# Exploring a minibinder interface on a Paraglaciecola BLUF protein

The binder covers a largely helical surface near the C-terminal end of its target, a BLUF domain-containing protein from Paraglaciecola. This surface mixes hydrophobic side chains with polar and charged ones, and the 92-residue minibinder meets it with two helices.

Target sequence: MYQLIYVSDKVNTFVPSDMDSILCKARENNEKYGITGLLVELPQHFIQIIEGKQDDVEFAYKLISKDTRHHNLRVILATTTKTREMEAWAMGFSKDLDRSELNDALHILNSFSEKQKFSDIHGQSLKMLLKSLSPE

Starting binder: QNHYSKKEKLRKSVELVGIVDKADVEIDRLEAALASGTGGTPATIQARIDILEQIIAIAKAIVFGFNNGEKLDADEAIAKIKALQAKVKALQ

The predicted pose of the binder on its target:
């Protein structure tokens, strides 16, 4: 399976009803293309992991990048796995991270603010956080 | 020990990210010092860079191993990182 983890920034005009629309469309497309994933909403960002066959994931990412409800997309990790790891979710959603989870996510994301890029260890650590949010 | 819970893996990985970030900043400083001919002999500056690169490699291996389901002794590897940090400090 191919996995893609990316972060994006919310647009200034983002409203809560946009989230319902995003999730509905993402779940519909993901079921059609055999993609599973998790979307995490932070106060100013989205973090997503999507997985499936490489061509399908790359196509889905291209569609996601055209969505005008977010911008400044940055791929953090692109990797392969032997098995599907997000199997329970066409697109899972997590919004209300506890204080420890939020601090960890922001720590990983903010450590690059001055360098404007992510390295392999940051992507791998963010993947570990996302897996901790998924049911075992 | 080579068995870690999801929570333990996450805690160690967040700490290792911080260690790598600090090491990268210090490597940048040392490379600038090497290029400007300041901050000590070129050999000592290069020795510190080399050790910091070892620290980064070990940290990456721990985190990648956690994500790939590898059995690894992360406590032993972190102890090696701490020993290497002390060695870099001793070369200052």

All structures are computed, and each outcome is deduced from a prediction of the interface rather than measured. Every step makes one or more swaps in the current lead, the best design so far, and is compared with it.

## 1. G18L/D24F

The swaps G18L/D24F rank lower than the starting design. On binder helix 1, position 18 only grazes target H107 with either residue, while position 24 trades a marginal contact with target K115 for packing against S119. Losing an acid near a lysine may hurt, but the two effects cannot be separated.

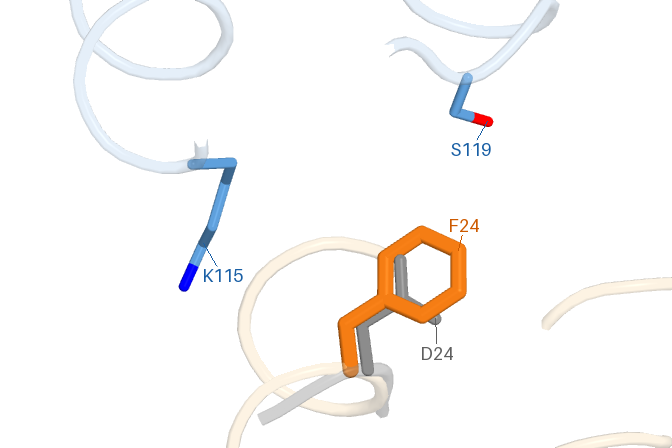
D24F beside target K115 and S119, with the old side chain gray, the new one orange and target residues blue. The close-ups each come from a single predicted structure, whose polar contacts are dashed; the text follows the consensus of the predictions, so the two can differ.

## 2. L10F

L10F ranks higher and becomes the current lead. The helix 1 leucine touches target M128 and L129; phenylalanine keeps both and also reaches E101, D104, I108 and S125. The larger ring probably fills this partly hydrophobic site better, outweighing a lost salt bridge between binder R11 and target D104.

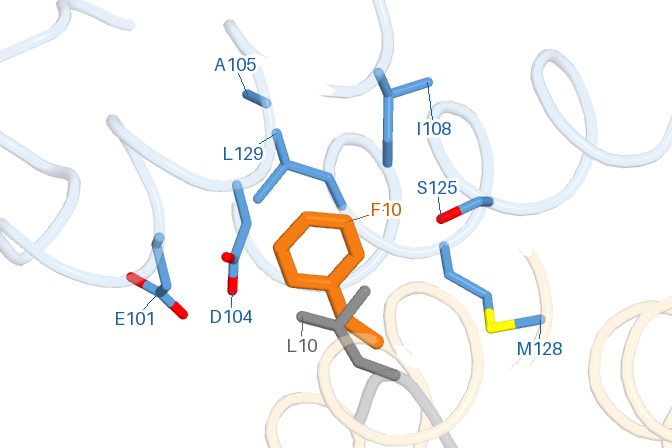
L10F among target E101, D104, I108, S125, M128 and L129.

## 3. K60L

With K60L, the design ranks lower. This helix 2 position still packs against target I121 and adds S125, but the binder shifts and its F10 leaves target D104 for L97 and S132. The contacts give no clear reason for the drop.

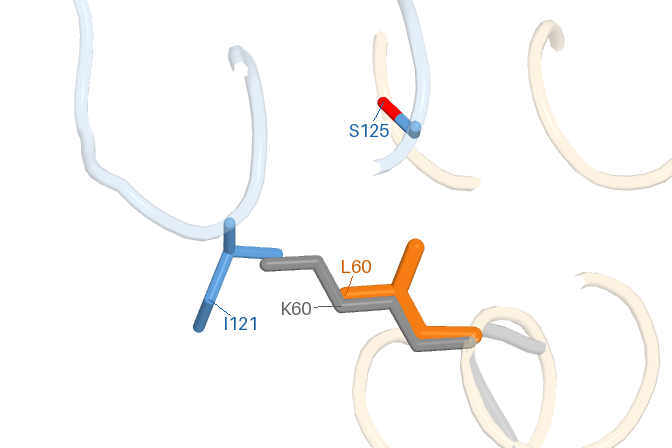
K60L with target I121 and S125, the old binder overlaid on the new pose.

## 4. V25L

V25L leaves the ranking about level and is not kept. Neither side chain at this helix 1 position touches the target consistently, so the extra bulk seems to have little to act on.

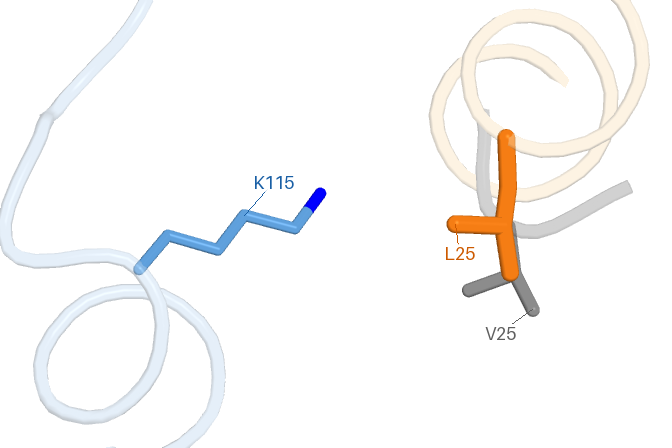
V25L and target K115.

## 5. F10L/N67H

F10L/N67H ranks far lower, and no reliable pose emerges. The pair removes the F10 ring and, on helix 2, an asparagine that hydrogen bonds to target Q124 and its backbone. This variant is simply the starting design plus N67H, and the start does hold a pose, which implicates the histidine.

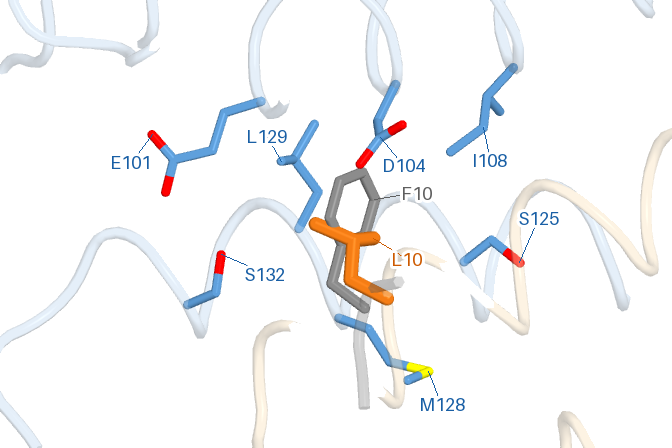
F10L with target E101, D104, I108, S125, M128 and L129.

## 6. L16A/N67D

The design carrying L16A/N67D ranks lower. Binder position 16 merely brushes target I121 before and after. D67 gains salt bridges to target K127 and K131, but sits near the acidic E85 and loses the hydrogen bond to the Q124 backbone. Aspartate lacks asparagine's donor group, which may explain that loss, though L16A could also contribute to the outcome.

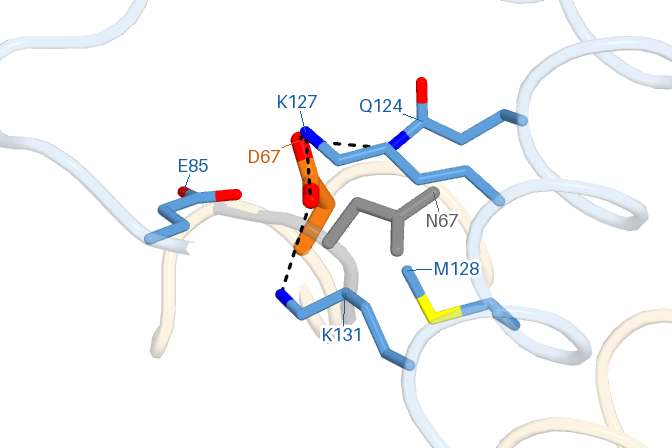
N67D among target E85, Q124, K127, M128 and K131.

## 7. F10I/F64K

F10I/F64K also ranks lower. Isoleucine keeps target D104, M128 and L129 but no longer reaches E101, I108 or S125. On helix 2, F64 lies against target D120 and Q124, whereas lysine finds no lasting partner, even with an acid nearby. Either loss of aromatic packing could be responsible.

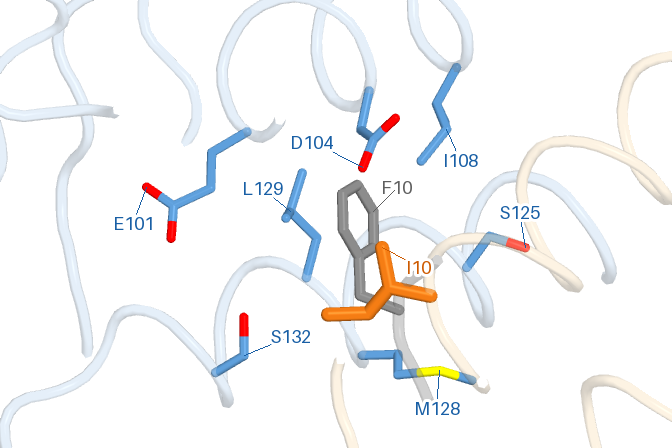
F10I with target E101, D104, I108, S125, M128 and L129.

## 8. K9Q

The ranking hardly moves with K9Q, so the current lead stays. Both lysine and glutamine only skim target M128 from helix 1, suggesting that this charge matters little.

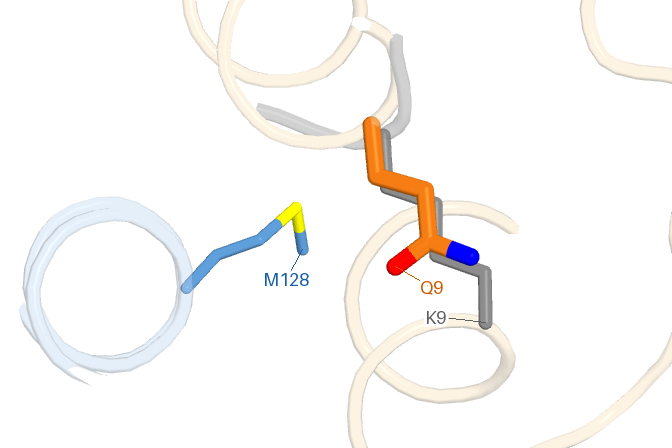
K9Q next to target M128.

## 9. K6E/F66Y

K6E/F66Y ranks about the same and is set aside. Binder E6, on helix 1, retains packing against target S132 but loses the lysine's hydrogen bond to the K131 backbone. On helix 2, tyrosine rests on target M128 just as phenylalanine does. Both positions appear tolerant here, unless their effects cancel.

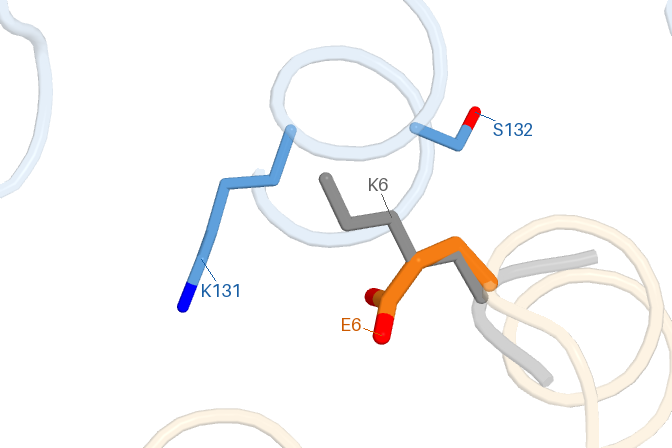
K6E near target K131 and S132.

## 10. V17K/A59F

Together, V17K/A59F rank lower. Binder V17, on helix 1, packs against target I121 and H122, while lysine only grazes S111 and H122. F59 adds packing on I121 from helix 2. A plausible reading is that this gain cannot offset replacing a compact hydrophobic residue with a charged one.

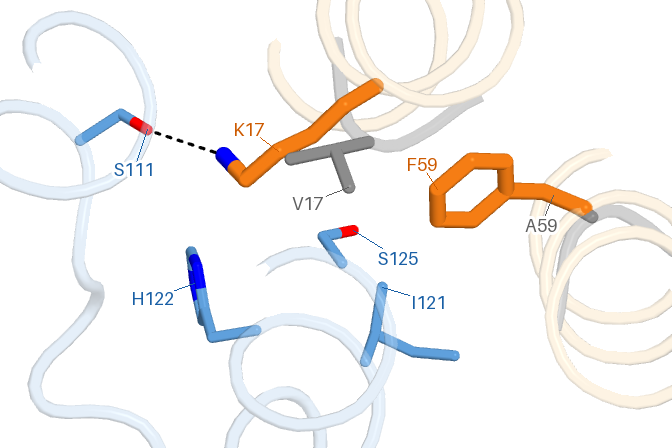
V17K/A59F with target S111, I121, H122 and S125.

## 11. F10L/V14I

F10L/V14I ranks lower than the current lead. Binder I14 extends the valine's contact with target D104 to H107 and I108, but L10 retreats to M128 and L129. Extra bulk one helical turn away apparently cannot stand in for the ring.

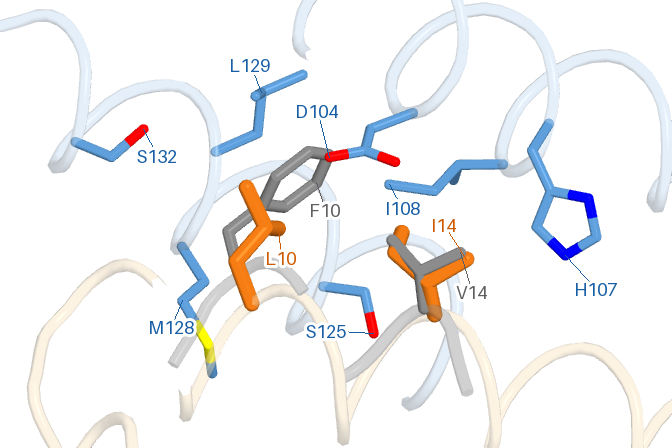
F10L/V14I with target D104, H107, I108, S125, M128 and L129.

## 12. V63R

V63R ranks far lower, leaving no trustworthy pose. The valine on helix 2 nestles among target I121, Q124 and M128. A long, charged arginine probably cannot fit this mostly nonpolar spot, and because the swap is made alone, the drop belongs to it.

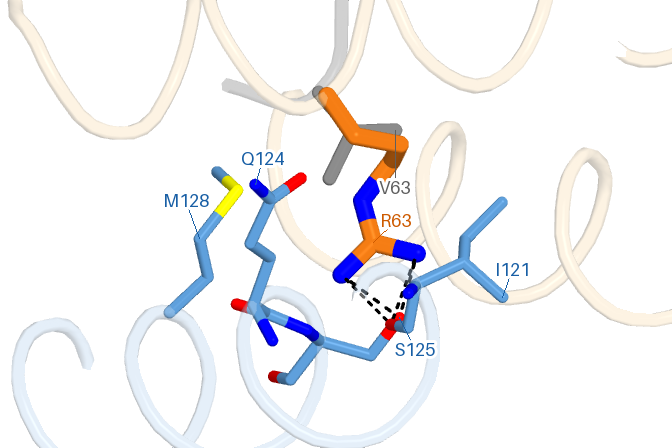
V63R with target I121, Q124, S125 and M128.

## 13. K7N/V14R

For K7N/V14R the result is again far lower, with the binder's placement uncertain. These helix 1 swaps remove a lysine that pairs with target D98 and a valine that packs on D104. Lost charge pairing or crowding by arginine could be the cause.

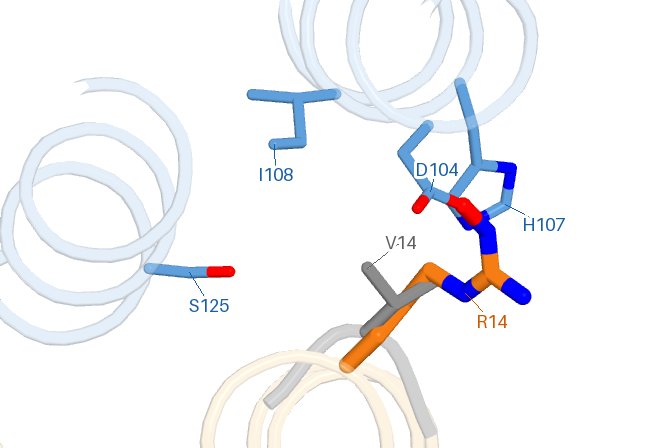
V14R near target D104, H107, I108 and S125.

## 14. K6R/D21Y

K6R/D21Y ranks far higher and is carried forward as the current lead. Binder position 6 leaves target K131 and S132, forming a salt bridge with D96 and a hydrogen bond to the S134 backbone. Farther along helix 1, Y21 replaces hydrogen bonds to target S111 and H122 with packing on S111 and F112, a natural partner for an aromatic ring.

The binder shifts too: its F10 gains target L97, A105 and S132 while leaving D104, I108 and S125. The swaps may anchor a better overall fit, but neither can be credited alone.

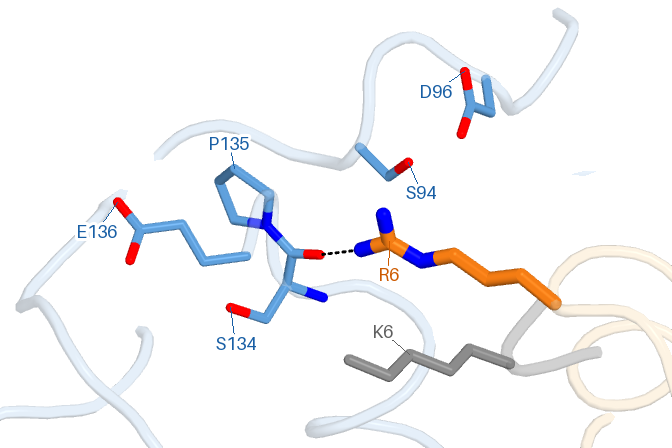
K6R with target S94, D96, S134, P135 and E136, the old binder overlaid on the new pose.

## 15. L16G/F64A

L16G/F64A ranks far lower. Binder L16 now packs on target M128, a contact glycine loses, and A64 scarcely reaches Q124 where the ring once lay. The pose moves, pulling binder F10 from target L97, A105 and S132. Reduced packing is a likely cause, and glycine may also weaken helix 1.

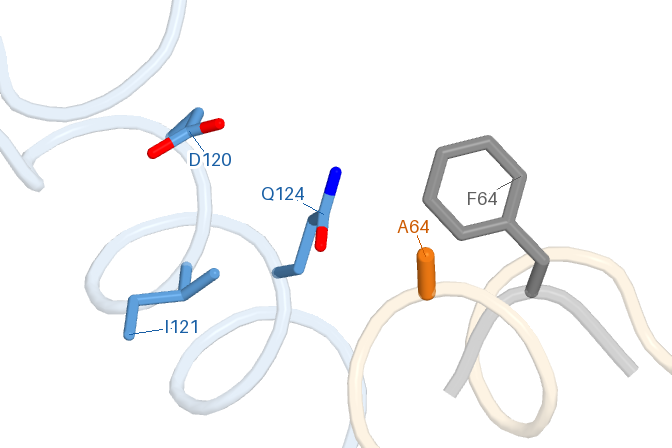
F64A with target D120, I121 and Q124.

## 16. K7E/R11D

The charge reversals K7E/R11D rank far lower and yield no dependable pose. In the current lead, both binder residues form salt bridges with target E101, and K7 also hydrogen bonds to the D96 backbone. Acids here would be expected to repel this acidic patch.

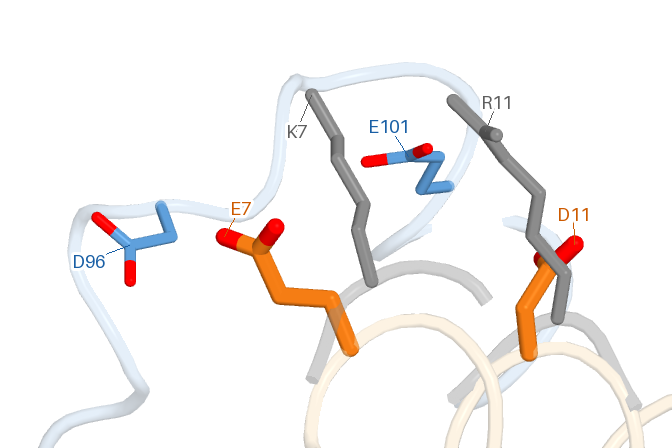
K7E/R11D near target D96 and E101, the variant overlaid on the earlier design's pose.

## 17. R11E/Y21R

R11E/Y21R likewise ranks far lower, without a settled pose. Binder position 11 again presents an acid where arginine pairs with target E101, and position 21 loses the ring that packs on S111 and F112. Either change could be enough.

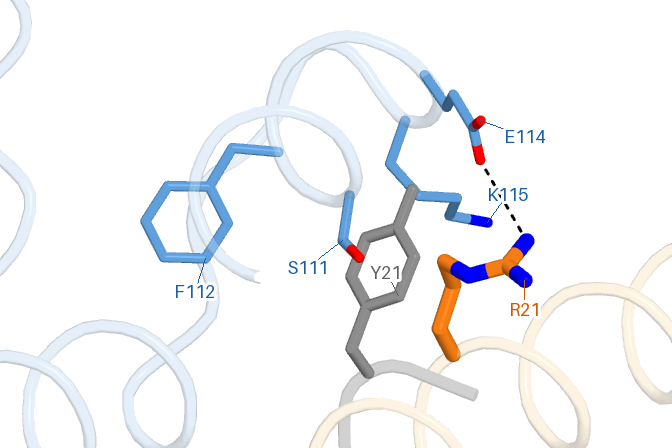
Y21R with target S111, F112, E114 and K115.

## 18. V14K

V14K ranks lower. The binder's valine packs on target A105 and I108, and lysine exchanges these for packing and a salt bridge with D104. The pose shifts, with binder F10 losing target L97 and E101, and R6 losing the S134 backbone. Here the new charge pair seems not to repay the disturbance.

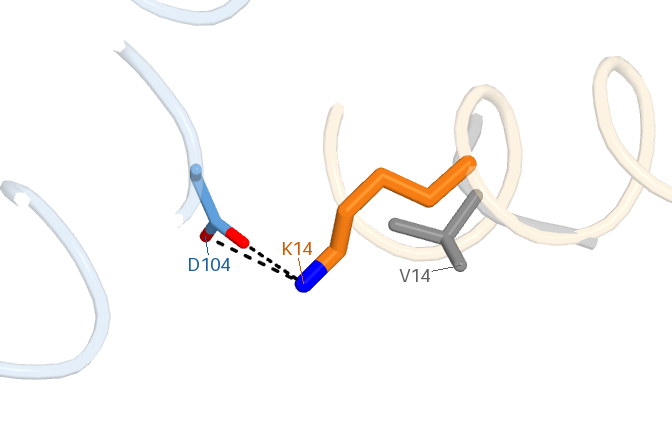
V14K and target D104, the old binder overlaid on the new pose.

## 19. V14K/F66W

V14K/F66W ranks higher and becomes the current lead. Binder K14 pairs with target D104 while retaining A105, and W66 packs on M128 as phenylalanine does. Binder K60 and F64 also gain contacts with target D120.

Since V14K alone ranks lower, adding tryptophan makes the difference. Its broader ring may steady the pose so that lysine fits, though its own contacts do not show this and F66W is not tested alone.

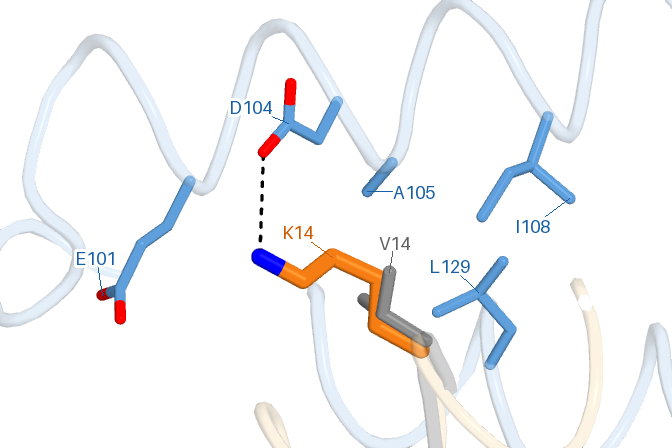
V14K among target E101, D104, A105, I108 and L129.

## The resulting design

The best design overall carries K6R/L10F/V14K/D21Y/F66W. It ranks far higher than the start and has a confidently predicted interface, though whether it really binds is unknown.

Final binder: QNHYSRKEKFRKSKELVGIVYKADVEIDRLEAALASGTGGTPATIQARIDILEQIIAIAKAIVFGWNNGEKLDADEAIAKIKALQAKVKALQ

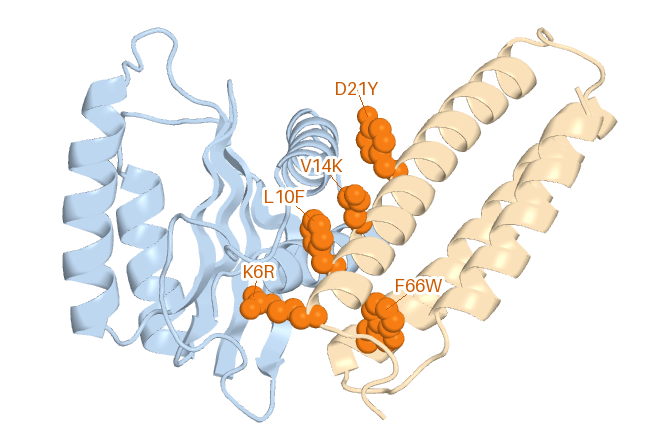
The whole final complex, with the target pale blue, the binder pale orange and side chains that differ from the start as orange spheres.

## What this target wants from a binder

On helix 1, the predictions favor aromatic rings at binder positions 10 and 21. F10 sits among target L97, A105, L129 and L133, and Y21 meets F112, although its benefit is seen only together with R6. Between them, a compact hydrophobic V17 packs on target F112 and L129.

Positive charge is favored toward the target's acids, with binder K7 and R11 near E101. K14 pairs with target D104, but comes out ahead only alongside W66. At the edges, binder R6 hydrogen bonds to the target's C-terminal backbone, and D24 pairs with K115.

On helix 2, the predictions favor a small nonpolar V63 and aromatic F64 and W66 along target I121, Q124 and M128. A neutral amide at binder position 67 hydrogen bonds to Q124, and K60 pairs with target D120.

The changes to avoid are arginine at binder position 63, leucine at 60 and a smaller side chain at 10. Paired swaps also argue, less directly, against acids at 7 and 11, arginine at 14 or 21, lysine at 17, glycine at 16, and replacing F64 or N67. Positions 9 and 25 appear tolerant of the mild changes tried.